# Nanobody variants against Arabidopsis thioredoxin-like 1-2

The target is the thioredoxin domain of chloroplastic thioredoxin-like 1-2 from *Arabidopsis thaliana*.

Target sequence: ANHLVDSLLNAGDRLVVLDFYSPGCGGCKSLHPKICQLAETNPNVMFLKVNQEELRTMCHGLNVHVLPFFKFYRGAEGKVCSFSCTIATINKFKKALDKHGS

Starting nanobody, numbered sequentially along the chain: EVQLVESGGGLVQAGGSLRLFCAASGFTVSTYAMAWLRQAPGKRREWVADIDRLGNTFYADSVKDRFTISRDNAKNTVSLQMNSLKPEDTAIYFCARSRLPYPVFDGYYEDEYNYWGQGTQVTVSS

The two are predicted to dock like this:
Amino acid sequence: ANHLVDSLLNAGDRLVVLDFYSPGCGGCKSLHPKICQLAETNPNVMFLKVNQEELRTMCHGLNVHVLPFFKFYRGAEGKVCSFSCTIATINKFKKALDKHGS
Amino acid sequence: EVQLVESGGGLVQAGGSLRLFCAASGFTVSTYAMAWLRQAPGKRREWVADIDRLGNTFYADSVKDRFTISRDNAKNTVSLQMNSLKPEDTAIYFCARSRLPYPVFDGYYEDEYNYWGQGTQVTVSS
């Protein structure tokens, strides 16, 4: 929990991608290997996985999103986009990386 | 030293309005996300509104369209205009500084905030 805020503080001007998942989410499991591949090819982007079930126990009033869900942040701009994405719609994710990642 | 001092609380009838102020010292309010949170007796603290470094505003669903957060950089203050008040809005209202320049969580997350004011009581009578 504290690691998430600390990680965001340490990101500087890098694009930060928050990857919201839960252990019981099949779409999250299917997408994970592809997200890992994208992380490896985008070393300037900080990828952070966020377990929504753990976050729910630590946060009051947390909005529930349709998983898998992604939030993109850039230090000077704050949140630059957010969306739900599946393996079938992975191009949405790739377009967001291309637009905000450089 | 960082200090946050809330003011403007009081007793008001349902349907009324009230404006809260948060005077900040020891830092510049426009360099952090600033928030209002509230806590009713016997309940957990809940997030009310944020204003980020760029001036974007965000609201809890329960107060959206009734409350307005704003910032006065010249006076180094944050304020909360509360309209159409309901008895359910009765609480101690706290001003807080986020560790981040923008909100990340859609709710209250205690570790996000590193400085708090003492709180100001708002009581809404029916």

All structures here are computed, and each binding outcome is a prediction from the modeled interface, not a measurement.

## 1. F105→V

The starting nanobody is the first template, the best design so far against which a candidate is judged. With F105→V in its CDR3 loop, predicted affinity decreases. Neither design is placed reliably on the target, so contacts cannot explain the loss.

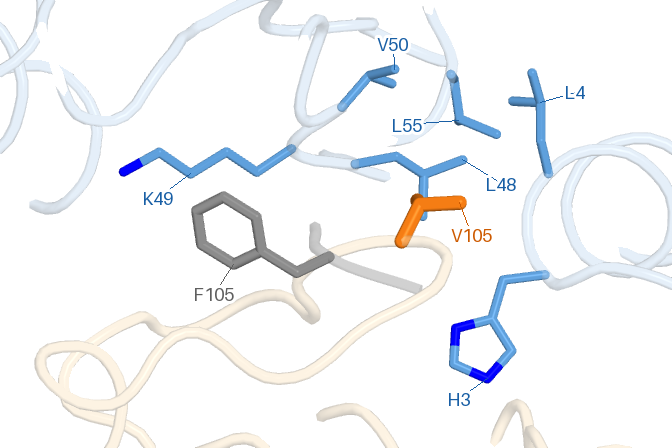
F105→V, with the old binder laid onto the new pose near target L4, V50 and L55; the old side chain is gray, the new one orange and target residues blue. Only one of the repeated predictions is pictured each time, with dashes for its possible hydrogen bonds; the text follows the consensus of the predictions, so the two can differ.

## 2. R99→Q

R99→Q, also in CDR3, is expected to give a weaker binder. The mutation removes a positive charge, but the binding mode remains too uncertain to identify a lost partner.

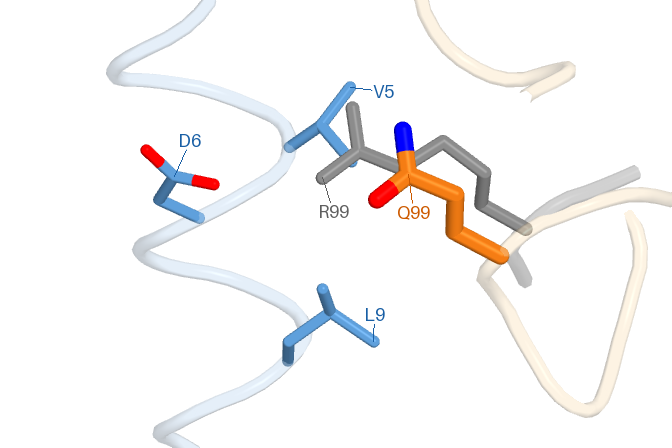
R99→Q beside target V5, D6 and L9.

## 3. P103→Y

With P103→Y, predicted affinity decreases. A large aromatic residue replaces a backbone-constraining proline in CDR3, but again there is no dependable pose to interpret.

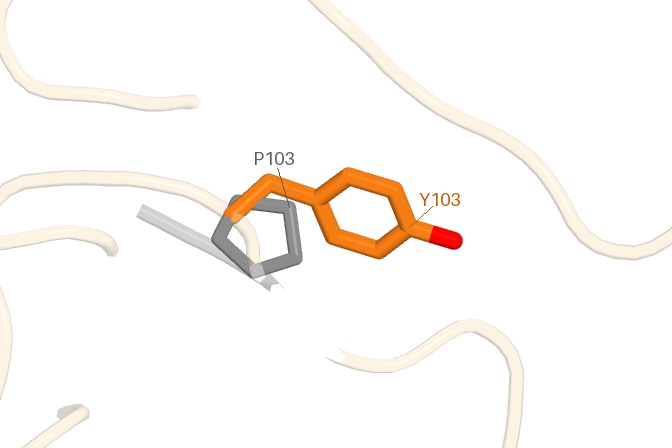
P103→Y, with no target residue near enough to be drawn.

## 4. Y109→L

Y109→L in CDR3 greatly increases predicted affinity, and this candidate becomes the template. The nanobody now adopts a well-defined pose, with its L109 against target L4 and M58. Both are nonpolar helix residues, and leucine probably fits them better than the larger tyrosine with its polar hydroxyl.

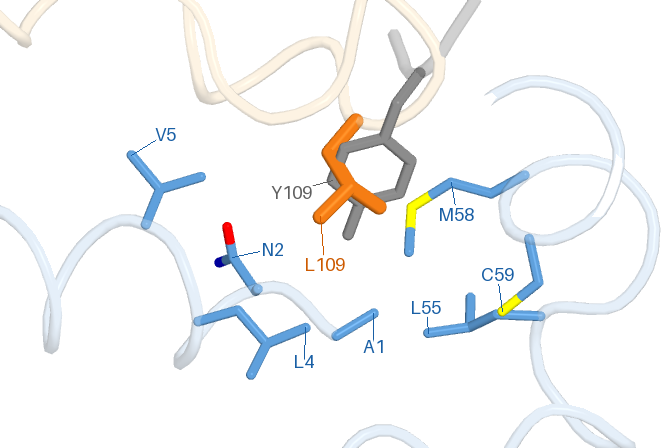
Y109→L among target L4, V5, L55 and M58.

## 5. F105→Q

The F105→Q candidate is expected to be a much weaker binder. In the template, F105 rests on a hydrophobic patch formed by target L4, V5, L8, L18 and M58. With glutamine, the reliable pose disappears. A polar amide is poorly suited to burial among these side chains, which suggests that the phenyl ring anchors the loop.

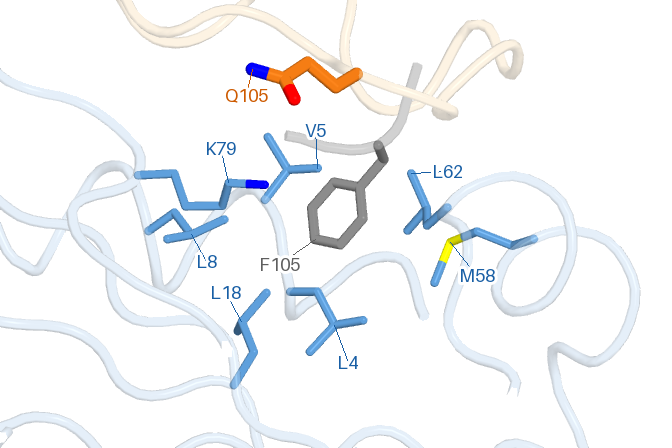
F105→Q, laid onto the template's pose, with target L4, V5, L8, L18 and M58.

## 6. E112→D

Predicted affinity decreases sharply with E112→D in CDR3. The glutamate only grazes target V5, yet shortening it by one methylene group, with no change in charge, leaves the pose uncertain. So marginal a contact does not explain the size of the loss.

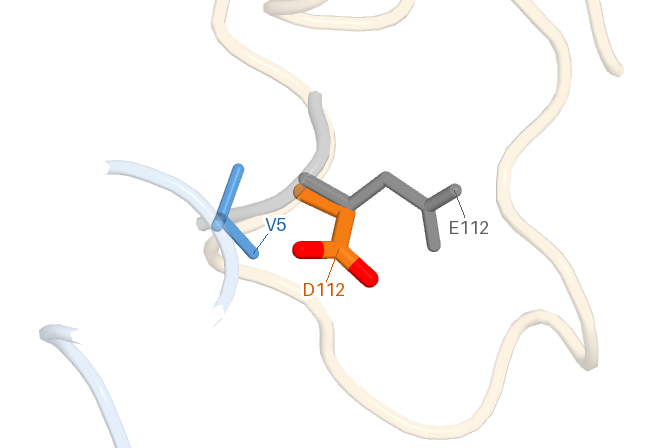
E112→D, laid onto the template's pose, near target V5.

## 7. D106→R

D106→R increases predicted affinity and joins L109 in the template. This CDR3 position lies against target L62 both before and after the charge reversal. The only new feature is a normally unfavorable approach between two acids, binder D111 and target D6, so the contacts do not account for the gain. One possibility is that a carboxylate is costly beside the nonpolar leucine.

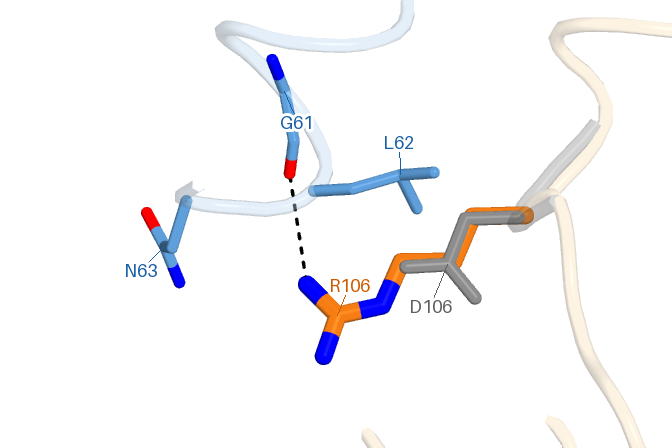
D106→R beside target G61, L62 and N63.

## 8. L100→I

L100→I in CDR3 is expected to make a weaker binder. Leucine touches target L8 and L9, whereas isoleucine touches V5 and L8. The two side chains share size and nonpolar character, so shape probably matters: isoleucine branches nearer the backbone and no longer reaches target L9.

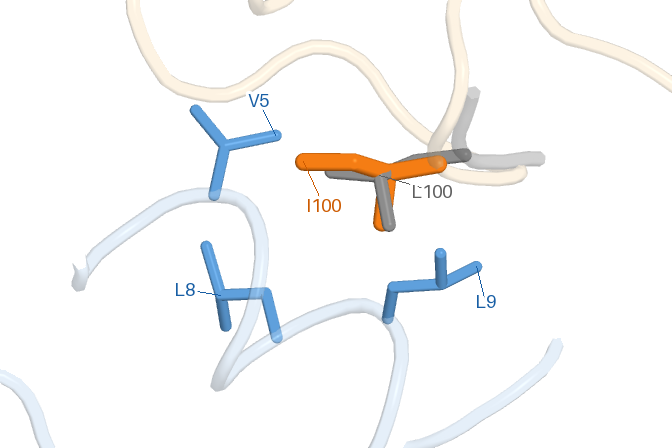
L100→I with target V5, L8 and L9.

## 9. L100→F

With L100→F, predicted affinity decreases. The ring keeps target L8 and L9 and adds V5, while binder Y102 gains a hydrogen bond to the backbone of target G75. However, binder R53 leaves target A76, and binder R99 loses both its contact with target V5 and its salt bridge to D6. The larger side chain seems to be accommodated at the expense of other residues.

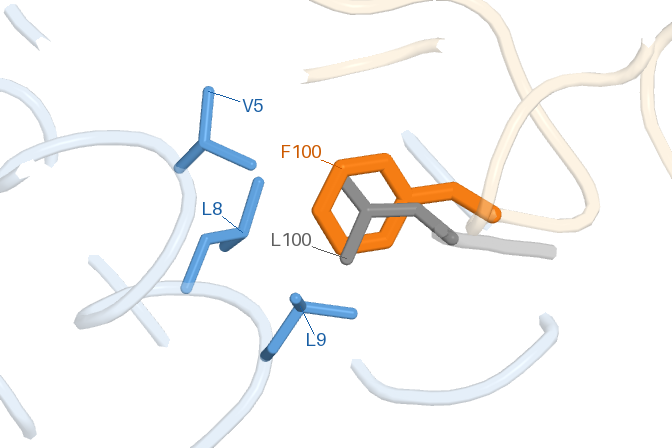
L100→F with target V5, L8 and L9.

## 10. R106→S

R106→S leaves predicted affinity essentially unchanged, and the template keeps arginine. Serine only brushes target L62, and binder R53 loses its contact with target A76, at no evident cost. Since a small neutral residue serves about as well, the earlier gain here probably owes more to removing aspartate than to adding a positive charge.

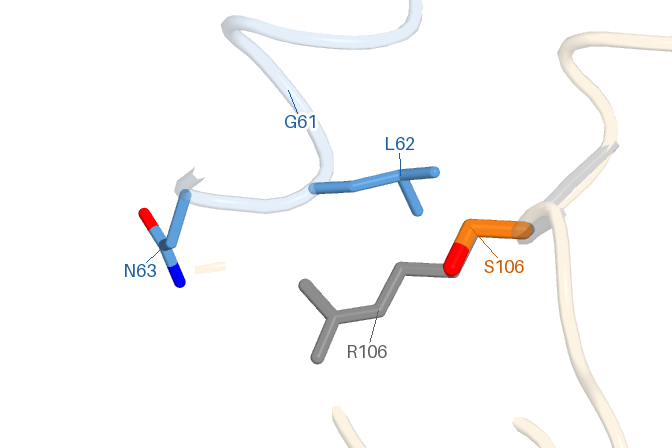
R106→S beside target G61, L62 and N63.

## 11. L109→H

L109→H greatly decreases predicted affinity. In the current template, leucine meets target L4, V5 and M58, while histidine holds no lasting contact. The rest of CDR3 shifts, gaining contacts with target A76 and L62 and a backbone hydrogen bond to G61. Meanwhile binder Y102, V104 and F105 lose target G75, Y73 and V5, respectively. Together with the tyrosine result, this suggests that the site suits an aliphatic side chain better than a ring bearing polar atoms.

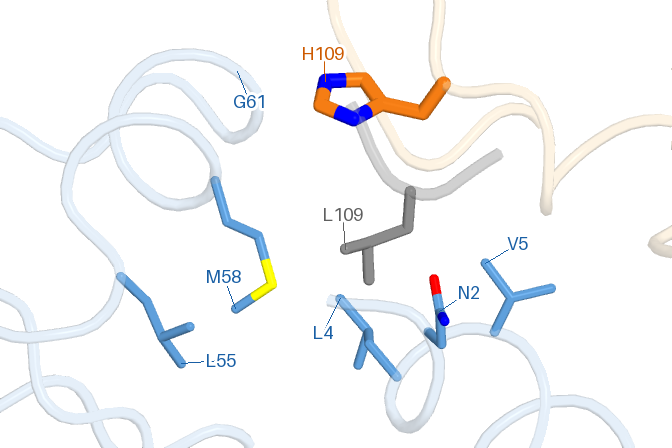
L109→H among target L4, V5, L55 and M58.

## 12. Y108→L

The Y108→L candidate is expected to be a weaker binder. This CDR3 tyrosine spans target T57, M58 and G61, while leucine retains only the last two. Glycine leaves a helix surface open, and a broad, flat ring may cover that stretch more fully.

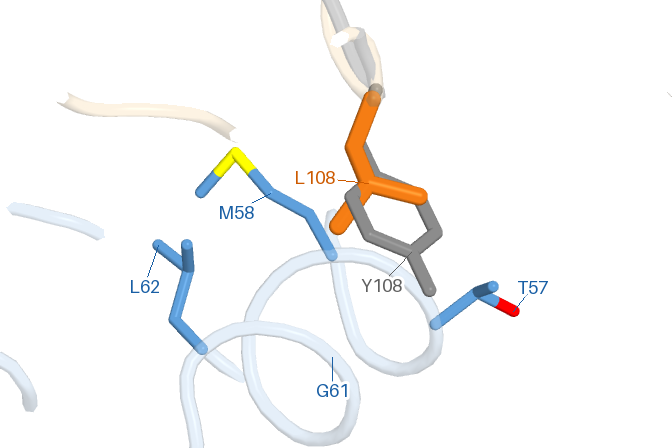
Y108→L against target T57, M58, G61 and L62.

## 13. L100→Y

Predicted affinity decreases steeply with L100→Y. Tyrosine keeps leucine's contacts with target L8 and L9, adds V5 and forms a hydrogen bond to its backbone. Binder L109 also reaches target A1. As with phenylalanine, however, binder R99 loses target V5 and D6, and this time binder F105 also loses target L18. Disturbing that likely anchor may explain the greater penalty.

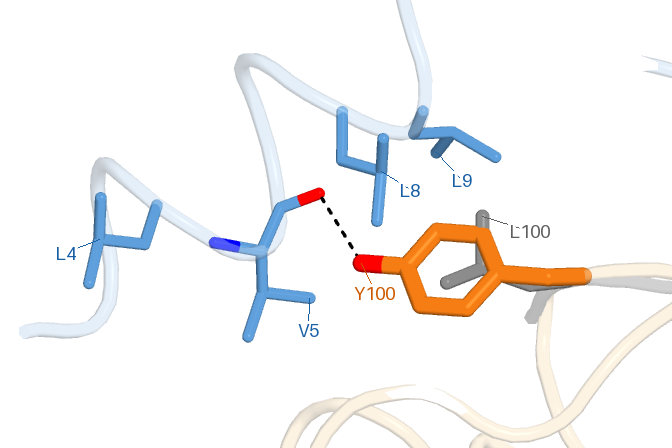
L100→Y with target L4, V5, L8 and L9.

## 14. D111→Y

D111→Y in CDR3 is expected to give a stronger binder, and it enters the template alongside R106 and L109. Aspartate touches target V5 but sits near the like charge of target D6. Tyrosine lies against target N2, V5 and D6 and forms a hydrogen bond with D6, so it plausibly turns a repulsion into an attraction.

Elsewhere, binder L54 replaces R53 against target A76, and binder L109 gains target A1. Binder R106 leaves target L62, and the salt bridge from binder R99 to target D6 breaks, so neither interaction appears essential.

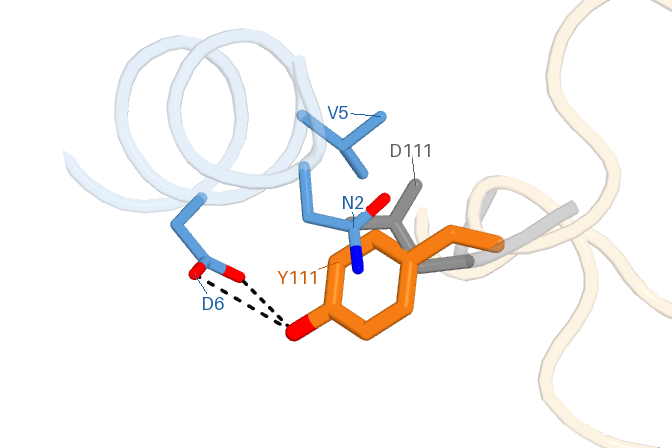
D111→Y beside target N2, V5 and D6.

## 15. Y108→L

Repeated on the template carrying Y111, Y108→L decreases predicted affinity. Leucine touches target G61 and L62, giving up tyrosine's contacts with T57 and M58. Binder F105 trades target L18 for L62, and binder L109 loses target V5. A loss in both backgrounds supports a preference for the ring.

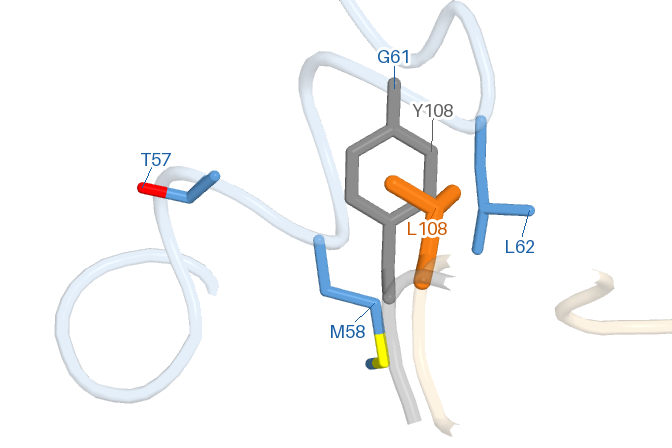
Y108→L in the Y111 background, with target T57, M58, G61 and L62.

## 16. P101→G

P101→G in CDR3 is expected to produce a much weaker binder. Proline makes only glancing contact with target G75 and A76, glycine makes none that persists, and binder L109 loses target V5. These changes seem too small to explain the effect alone. Proline may hold the loop in a shape that flexible glycine cannot maintain.

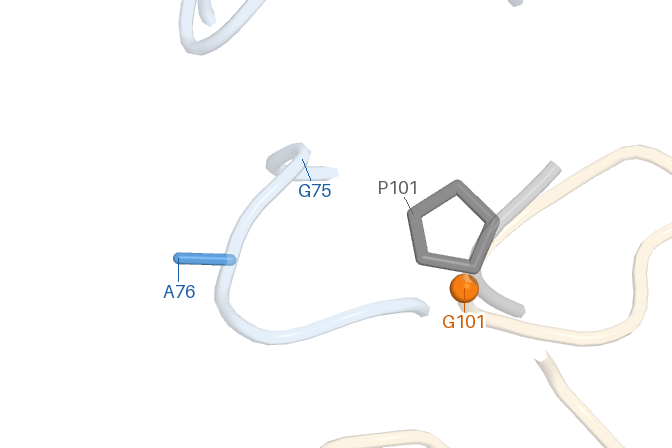
P101→G near target G75 and A76.

## What the target wants from a binder

The best design carries D106→R + Y109→L + D111→Y. It has a confidently modeled interface and is expected to be a much stronger binder than the start.

Final sequence: EVQLVESGGGLVQAGGSLRLFCAASGFTVSTYAMAWLRQAPGKRREWVADIDRLGNTFYADSVKDRFTISRDNAKNTVSLQMNSLKPEDTAIYFCARSRLPYPVFRGYLEYEYNYWGQGTQVTVSS

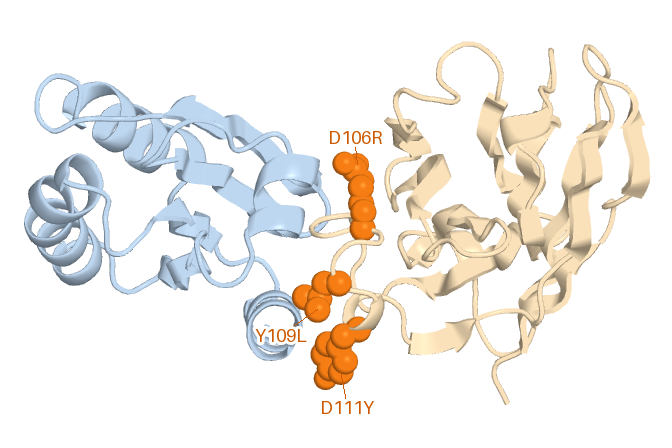
The final complex, with the target pale blue, the binder pale orange and side chains that differ from the start as orange spheres.

The predictions favor a largely hydrophobic CDR3 laid across the target's helices. Binder F105 supplies an aromatic ring for the patch of target L4, V5, L8, L18 and M58. Leucine is the preferred residue among those tried at binder position 100, against target L8 and L9, and at position 109, which ends up against target A1 and V5. Tyrosine is favored at binder position 108, over target T57, M58 and G61, and at position 111, where it hydrogen bonds to target D6.

Binder L54 in CDR2, together with Y102 and V104, extends the interface over the target's Y73 to G78 segment, although no candidate tests these positions. Binder position 106 accepts arginine or serine.

The predictions disfavor aspartate at binder positions 106 and 111, polar replacements for F105 or L109, and aromatic bulk at position 100. They also favor keeping binder P101 and E112, whose light contacts understate the predicted cost of the mutations tried there.